Designing a minibinder against a hemin receptor

A lone histidine stands among the leucines, phenylalanines and methionines of this largely helical site on a hemin receptor from Alphaproteobacteria. All structures and binding effects here are model predictions, and experiments might show otherwise.

The target sequence, possibly one domain of the receptor: MTEHSMTPEETRCVQTTLAILQKKADRATAVFYERLFTRNPELRQLFLGDIREQGQKLMAMLRMIAKTADSLHAIAPAIENLGIQHVRFHVKPTDYTAFGEALLEMLALELGPDFTPEARNAWNQLYGEIANLMKEAGKDVVR

The starting binder, a 70-residue minibinder: MRRYTRRQRRRRRRIRRVLERFIRRYGLQLDDFEEAMDFVDENVPDDVESDEEIEQAALEALFLYLSGFR

Here is the predicted structure of the unmutated complex.
């Protein structure tokens, strides 16, 4: 089933590893953007502000998503609206793949042994659900 | 010199309470609360009146703020 449900174990994995990540939030988000932009230099133009401020906003967004991982319906309309706005800012569907790859790379580097196969699968599932909500919401937007 | 009407001040206070509730609920650490508040206030439509509708619109605005796109 590919609908909006995370198992209790997947939810626990995401929330536990996020708590570890938050202890090094500034470094983690700097790594995320370094990886994203090294592999995808053209994406830098989507982010016009201070990258440290962007990192703090990213961490806040991850906290909101992780807190609702077992009940994504609670934030789904907001995530769908964000997907609509992404089209207006020229985010392409393939950019979600790049964001997801950078996220998983950052988690691996910053969590080390705590990034178990179970944690990787849980984060990949969560991101896949979020990205799918955004892509589906944006597919009919007229540019 | 920016001046708000009484209605605008009441509405801004309602939106502020909603944003503060989100911060507590999600354990957020916002670098600049007043920047977030200004963005959210600007992006909640004026004709949205019920508490439930204001909360939903504010949540949408908060996610957009956190996305960092301008």
């Amino acid at each position: 089933m590919t609908e909006h449900s995370m198992t209790p174990e997947e939810t626990r994995c995401v929330q536990t590893t996020l708590a570890i990540l938050q202890k090094k939030a500034d470094r983690a988000t700097a790594v995320f953007y370094e990886r994203l932009f090294t592999r995808n230099p053209e994406l830098r133009q989507l982010f016009l502000g201070d990258i440290r401020e962007q990192g703090q906003k990213l961490m806040a967004m991850l906290r909101m998503i992780a807190k609702t991982a077992d009940s994504l319906h609670a934030i789904a309309p907001a995530i769908e609206n964000l997907g609509i706005q992404h089209v207006r800012f020229h985010v392409k569907p393939t950019d979600y793949t790049a964001f997801g790859e950078a996220l998983l790379e950052m988690l691996a580097l910053e969590l080390g042994p705590d990034f178990t196969p179970e944690a990787r699968n849980a984060w990949n599932q969560l991101y896949g659900e979020i990205a799918n909500l955004m892509k589906e919401a944006g597919k009919d937007v007229v540019r | 010199m920016r001046r708000y009407t009484r209605r605008q001040r009441r509405r801004r206070r309602r939106i502020r309470r909603v944003l503060e509730r989100f911060i507590r609920r999600y354990g957020l650490q916002l670098d600049d609360f007043e920047e977030a508040m200004d963005f959210v206030d600007e992006n909640v439509p004026d004709d949205v009146e019920s508490d439930e509708e204001i909360e939903q619109a504010a949540l949408e605005a908060l996610f957009l703020y956190l996305s960092g796109f301008r």

Each mutant is made from the best design so far and compared with it, beginning with the starting binder. Replacements are always in the binder.

Problem: What does p.Gln29Glu + p.Leu66Val do to the starting binder?

Solution: Predicted affinity falls sharply. In the binder's third helix, Val66 keeps target Ala60 and Met61 but trades Lys57 for Met64. Loop position 29 makes no lasting contact either way, while nearby Gly27 loses its backbone hydrogen bond to target Arg63. Valine, branched close to the backbone, may fit this helix poorly.

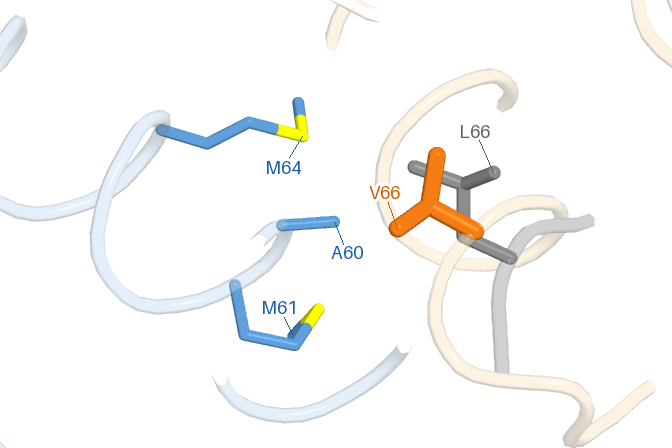
Here p.Leu66Val appears by target Ala60, Met61 and Met64, the old binder laid onto the new pose, with the old side chain gray, the new orange and target residues blue. Here and below, any dashes link polar atoms that lie close in one sampled model; the text counts only contacts that most of the models share.

Problem: How does the loop pair p.Leu30Met + p.Asp31Glu fare?

Solution: Predicted binding is about the same. The longer Glu31 hydrogen-bonds to target Gln56, which aspartate simply rested against, and Met30 loses leucine's faint contact with target Ala60. Neither replacement is kept.

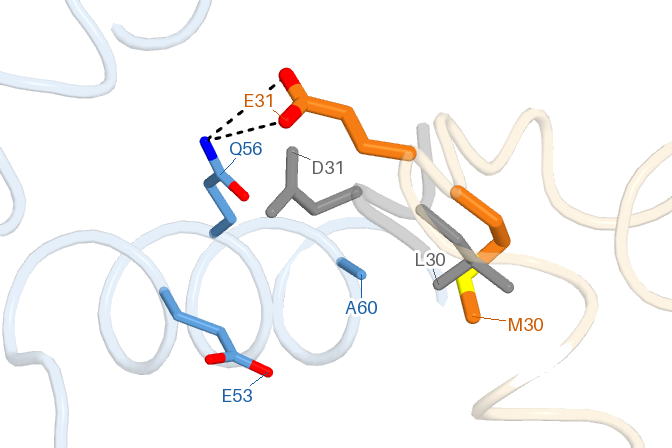
The replacements p.Leu30Met + p.Asp31Glu are shown with target Glu53, Gln56 and Ala60.

Problem: What follows from p.Leu30Phe + p.Phe63Thr?

Solution: Predicted affinity hardly changes. From the third helix, Phe63 fills a hydrophobic patch of target Met61, Met64, Ile75, Ala78 and Ile79, whereas Thr63 reaches only Met61 and Ala78. Phe30 finds no regular partner. The contacts do not explain why this loss is tolerated.

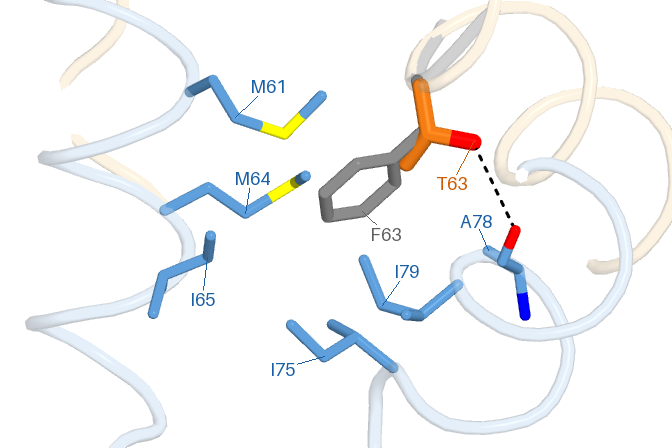
The replacement p.Phe63Thr is shown with target Met61, Met64, Ile75, Ala78 and Ile79.

Problem: What happens with p.Leu59Ile + p.Arg70Ile?

Solution: The modelled interface deteriorates greatly. In the third helix, Leu59 lies against target Ile75 and Ala78, but isoleucine only grazes Ala78. At the binder's tip, Ile70 meets target Leu48, where arginine brushed Phe89. Binder Leu62 also loses target Met64, so weakened helix packing may outweigh the new contact.

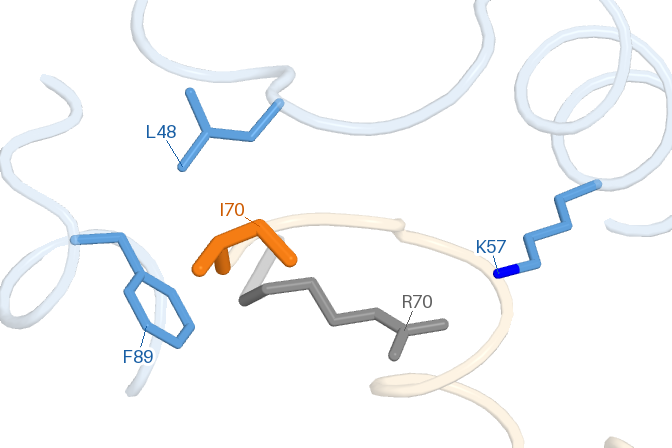
The replacement p.Arg70Ile is shown with target Leu48, Lys57 and Phe89.

Problem: What is the effect of p.Glu35Asp + p.Leu59Arg?

Solution: Predicted binding is weaker. Arg59 keeps target Ile75 but loses Ala78, bringing charge to a hydrophobic surface. In the second helix, Asp35 sits near the like-charged target Glu53, where glutamate skimmed Lys57. Either mismatch could be responsible.

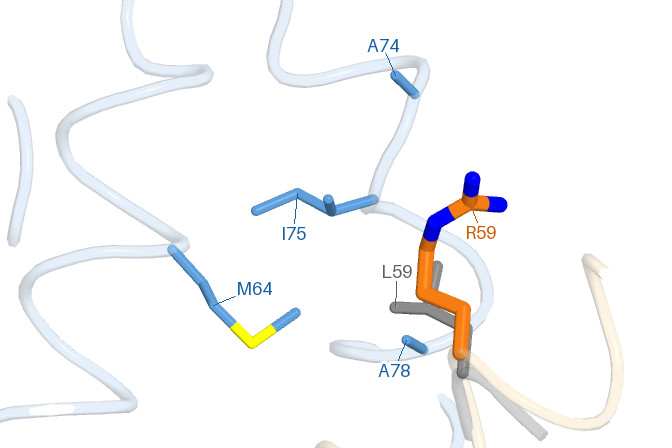
The replacement p.Leu59Arg is shown with target Met64, Ala74, Ile75 and Ala78.

Problem: Where does p.Gln29Asn + p.Leu62Ala lead?

Solution: Predicted affinity decreases. Alanine at third-helix position 62 loses leucine's contact with target Met64, and binder Leu28 loses target Ala60. Asn29 gains only glancing contact with target Ala60 and Arg63. The reduced hydrophobic cover is a plausible cause.

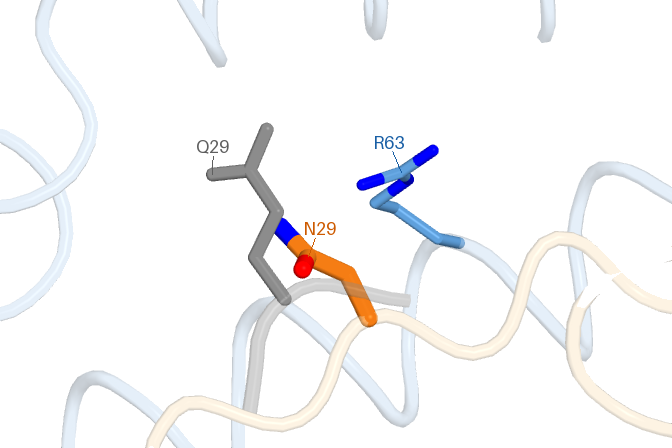
The replacement p.Gln29Asn is shown with target Arg63.

Problem: What comes of p.Tyr26Phe + p.Leu66Ala?

Solution: The modelled interface improves, and this mutant becomes the best design so far. In the first helix, Phe26 keeps tyrosine's contacts with target Met64 and Lys67, minus the hydroxyl. Ala66 gives up target Lys57 and Ala60 but retains Met61. A smaller side chain may let the helix settle more comfortably, though neither replacement can be credited alone.

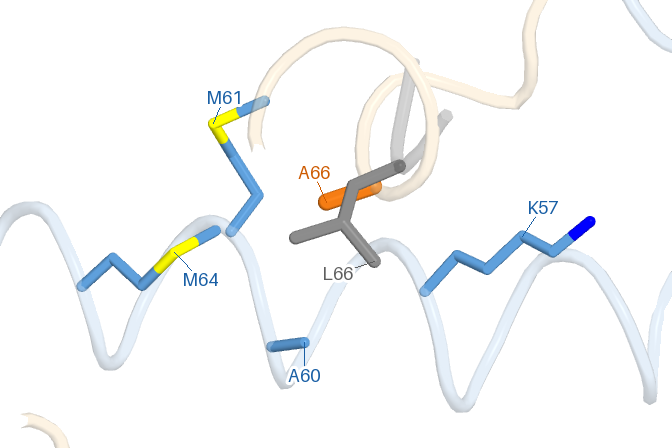
The replacement p.Leu66Ala is shown with target Lys57, Ala60, Met61 and Met64.

Problem: With Phe26 and Ala66 carried forward, what does p.Ala66Pro + p.Ser67Leu do?

Solution: This is expected to be a far weaker binder, and it cannot be placed reliably on the target. Ala66 touched target Met61, and Ser67 lay lightly against Phe47, Met61 and Leu82. Proline, lacking a backbone hydrogen-bond donor, may disrupt the helix, while leucine may crowd the site.

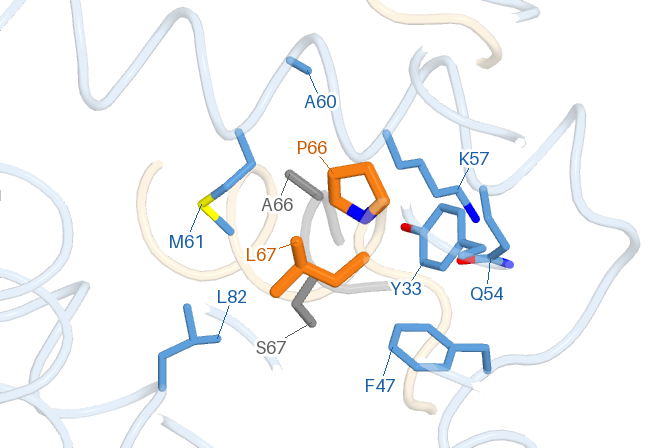
The mutant p.Ala66Pro + p.Ser67Leu is laid onto the earlier design's pose, by target Phe47, Met61 and Leu82.

Problem: How does p.Phe63Leu + p.Ala66Ile compare?

Solution: Predicted affinity drops steeply. Leu63 keeps target Met64, Ala78 and Ile79 but loses Met61 and Ile75, while Ile66 spreads from Met61 onto Ala60 and Met64. Added bulk at position 66 apparently cannot stand in for the ring, and may itself hurt.

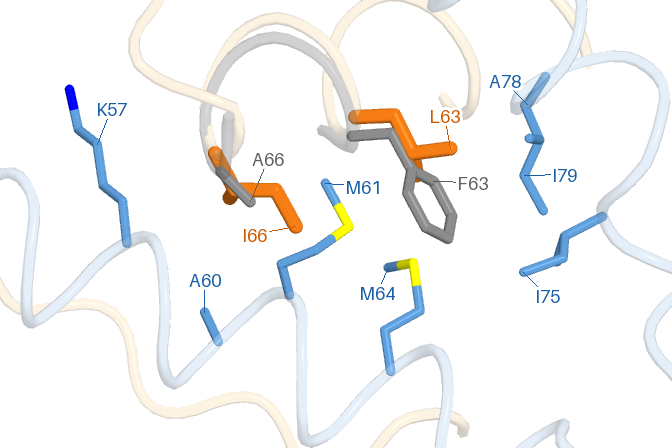
The replacements p.Phe63Leu + p.Ala66Ile are shown with target Ala60, Met61, Met64, Ile75, Ala78 and Ile79.

Problem: What results from p.Leu30Tyr + p.Ser67Phe?

Solution: Predicted binding is much weaker. Phe67 presses against target Met61, Leu82 and His86 and makes a backbone hydrogen bond to Gln54, far more than serine did. However, binder Leu59 loses target Ala78, and Tyr30 lacks leucine's light contacts with target Gln56 and Ala60. The ring at position 67 may wedge the helix out of place.

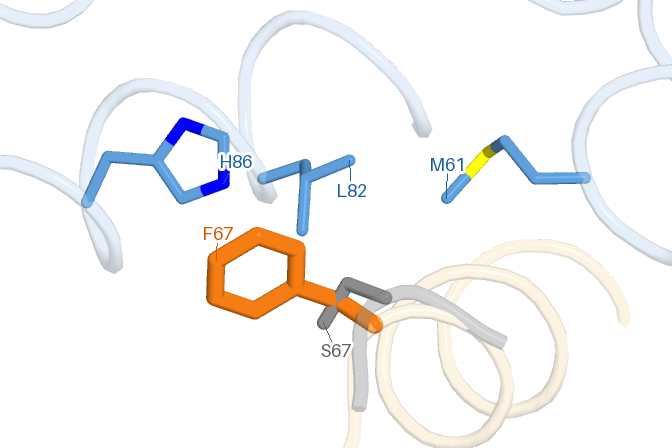
The replacement p.Ser67Phe is shown with target Met61, Leu82 and His86.

Problem: What about p.Leu30Val + p.Phe63Val?

Solution: The modelled interface deteriorates markedly. Val63 keeps most of the ring's partners, exchanging target Ile79 for Leu82, and Val30 makes no lasting contact. Binder Leu28, Asp31 and Leu59 lose target Met64, Gln56 and Ala78 respectively, suggesting a wider shift in fit.

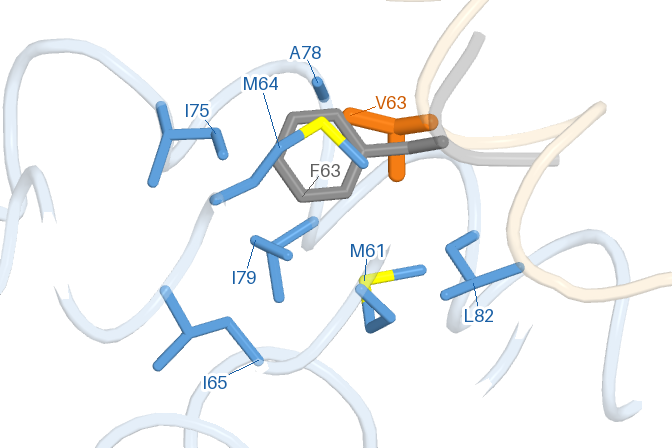
The replacement p.Phe63Val is shown with target Met61, Met64, Ile75, Ala78, Ile79 and Leu82.

Problem: How does the binder respond to p.Leu62Ala + p.Ser67Ala?

Solution: Predicted affinity falls a long way, and no dependable binding position emerges. The mutant removes the leucine that touched target Met64 and the hydroxyl of the serine near target Met61 and Leu82. Both mutants carrying Ala62 fare poorly, which points toward the leucine without isolating it.

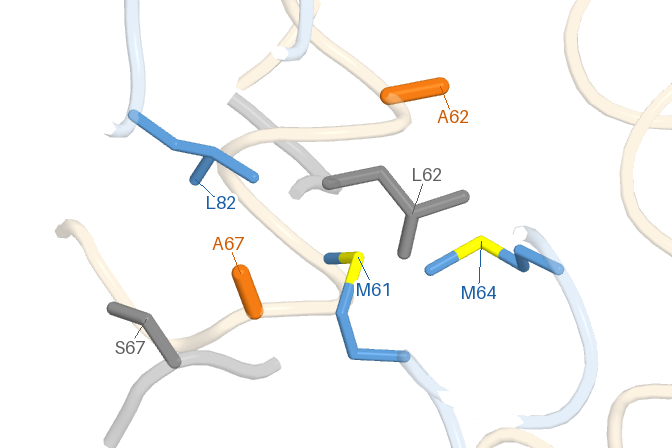
The replacements p.Leu62Ala + p.Ser67Ala are shown with target Met61, Met64 and Leu82.

Problem: What does p.Ala66Met + p.Arg70Gln bring?

Solution: Predicted affinity decreases greatly. Met66 adds target Ala60 and a backbone hydrogen bond to Gln54, while Gln70 keeps arginine's current partner, target Leu48, and adds Phe89. Yet binder Leu62 loses target Met64, and Phe26 slips from target Lys67 to Thr68. The long methionine may be displacing other parts of the interface.

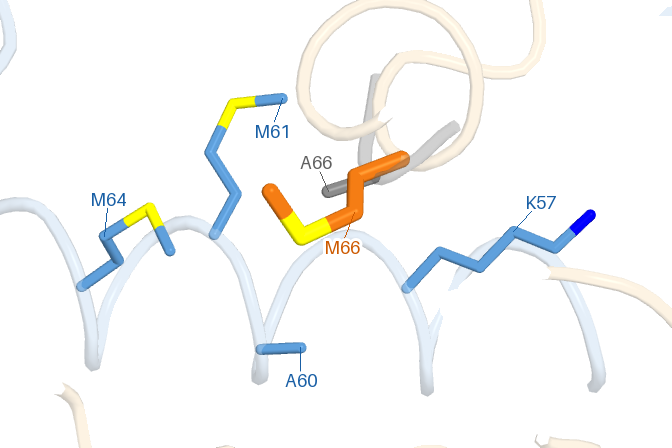
The replacement p.Ala66Met is shown with target Lys57, Ala60, Met61 and Met64.

Problem: What is the outcome of p.Phe63Thr + p.Leu64Ile?

Solution: A much weaker binder is expected. Thr63 loses target Met64, Ile75 and Ile79 and gains Leu82, while its neighbour Ile64 keeps target Gln85 and also reaches Leu82. Threonine was tolerated earlier, alongside binder Leu66. The ring may matter more now that position 66 is small, or Ile64 may contribute to the loss.

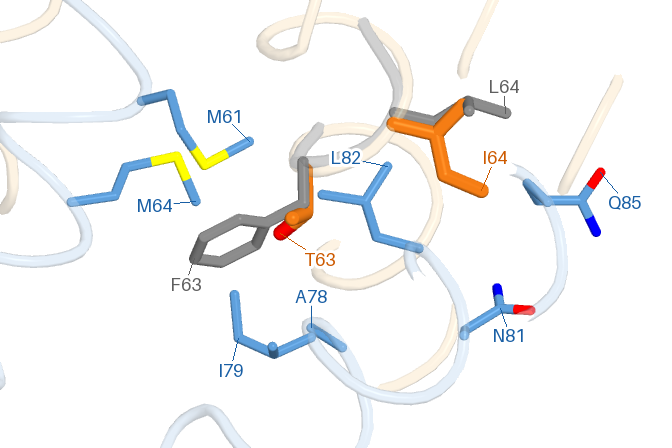
The replacements p.Phe63Thr + p.Leu64Ile are shown with target Met61, Met64, Ala78, Ile79, Leu82 and Gln85.

Problem: What changes with p.Leu28Ala + p.Ala66Leu?

Solution: Predicted binding is weaker. In the loop, Ala28 keeps target Met64 but loses Ala60 and Arg63. Leu66 regains target Lys57 and Ala60 and makes a backbone hydrogen bond to Gln54, while binder Phe26 again moves from target Lys67 to Thr68. Crowding at position 66 would fit, as would the lost loop packing.

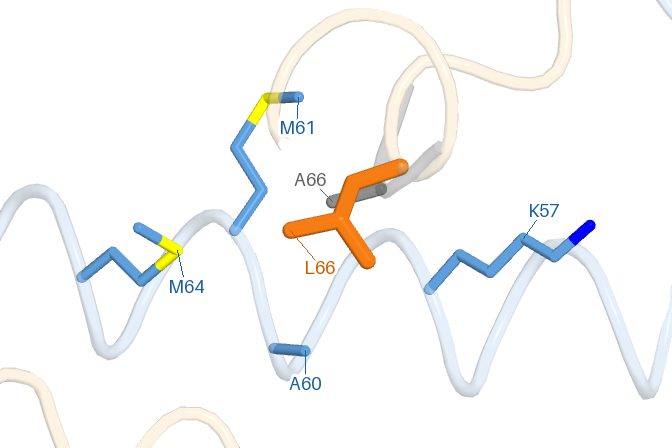
The replacement p.Ala66Leu is shown with target Lys57, Ala60, Met61 and Met64.

Problem: How does p.Leu64Val + p.Arg70Tyr turn out?

Solution: The modelled interface is neither clearly better nor worse, and the mutant is set aside. Val64 preserves leucine's contact with target Gln85. Tyr70 exchanges arginine's contact with target Leu48 for a hydrogen bond to Lys57. Both positions seem to allow some variety.

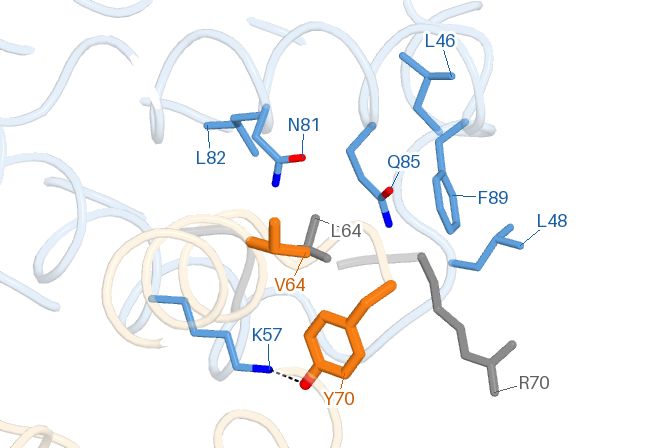
The replacements p.Leu64Val + p.Arg70Tyr are shown with target Leu48, Lys57 and Gln85.

Problem: What is predicted for p.Phe26Lys + p.Gly68Asp?

Solution: Predicted affinity plunges, and the binder's placement becomes uncertain. Lys26 puts a positive charge where a ring lay against target Met64 and the positive Lys67. Asp68 adds bulk and charge where a loop glycine skimmed target Leu46, Phe47, Leu48, Gln54 and Lys57. Repulsion or crowding could each explain the result.

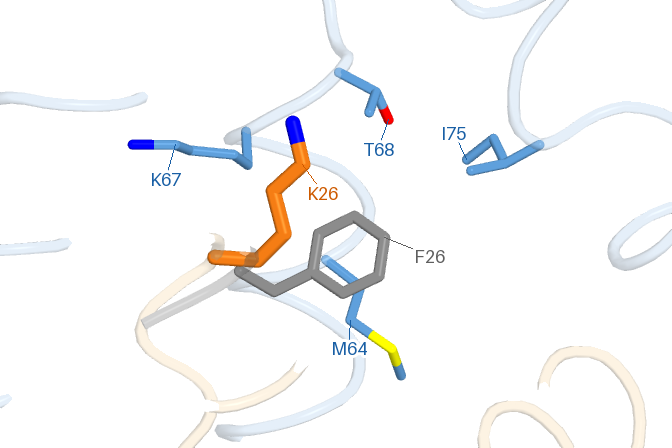
The mutant's p.Phe26Lys is laid onto the earlier design's pose, by target Met64, Lys67, Thr68 and Ile75.

Problem: What does p.Phe69Val + p.Arg70Gln do?

Solution: Predicted affinity rises, and both replacements are kept. In the best design so far, Phe69 only grazes target Leu46 and Phe47, whereas Val69 nestles against Phe47, His86 and Phe89. Gln70 trades contact with target Leu48 for a hydrogen bond between its backbone and that of Leu46. Binder Ser67 also settles against target Leu82. The compact valine may let the tail seat better, though its share cannot be separated from glutamine's.

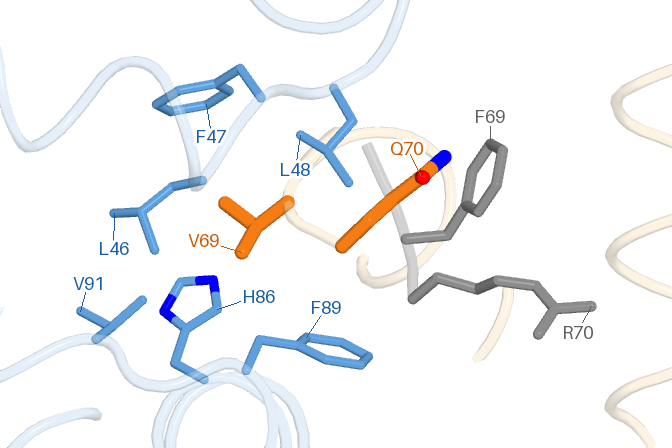
The replacements p.Phe69Val + p.Arg70Gln are shown with target Leu46, Phe47, His86 and Phe89, the old binder laid onto the new pose.

The best design overall carries p.Tyr26Phe + p.Leu66Ala + p.Phe69Val + p.Arg70Gln. Its interface is modelled with confidence, and its predicted binding is far stronger than that of the starting binder.

The final sequence: MRRYTRRQRRRRRRIRRVLERFIRRFGLQLDDFEEAMDFVDENVPDDVESDEEIEQAALEALFLYASGVQ

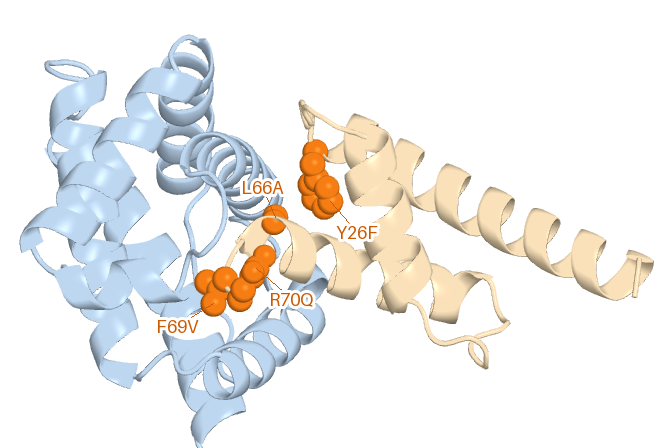
The whole final complex is shown with the target pale blue, the binder pale orange and side chains that differ from the start as orange spheres.

Because the replacements come in pairs, preferences at single positions are inferences. The predictions favor a hydrophobic binder helix, with Phe63 in the patch formed by target Met61, Met64, Ile75, Ala78 and Ile79, supported by binder Leu59 against Ala78 and binder Leu62 against Met64. Binder Phe26 and Leu28 complete the cover over that methionine. Near target Met61 and Leu82, they favor small side chains, namely binder Ala66 and Ser67, followed by Gly68. At the tail, they favor a compact hydrophobic Val69 among target Phe47, His86 and Phe89, together with Gln70, whose backbone bonds to target Leu46.

The predictions argue against bulk at binder positions 66 to 68, proline in the helix, charge at positions 26, 59 and 68, and trimming Leu28 or Leu62. Shrinking Phe63 looks risky, especially once position 66 is alanine. Added contacts often accompany weaker predicted binding here, so the predictions favor side chains that fit without disturbing the rest of the interface.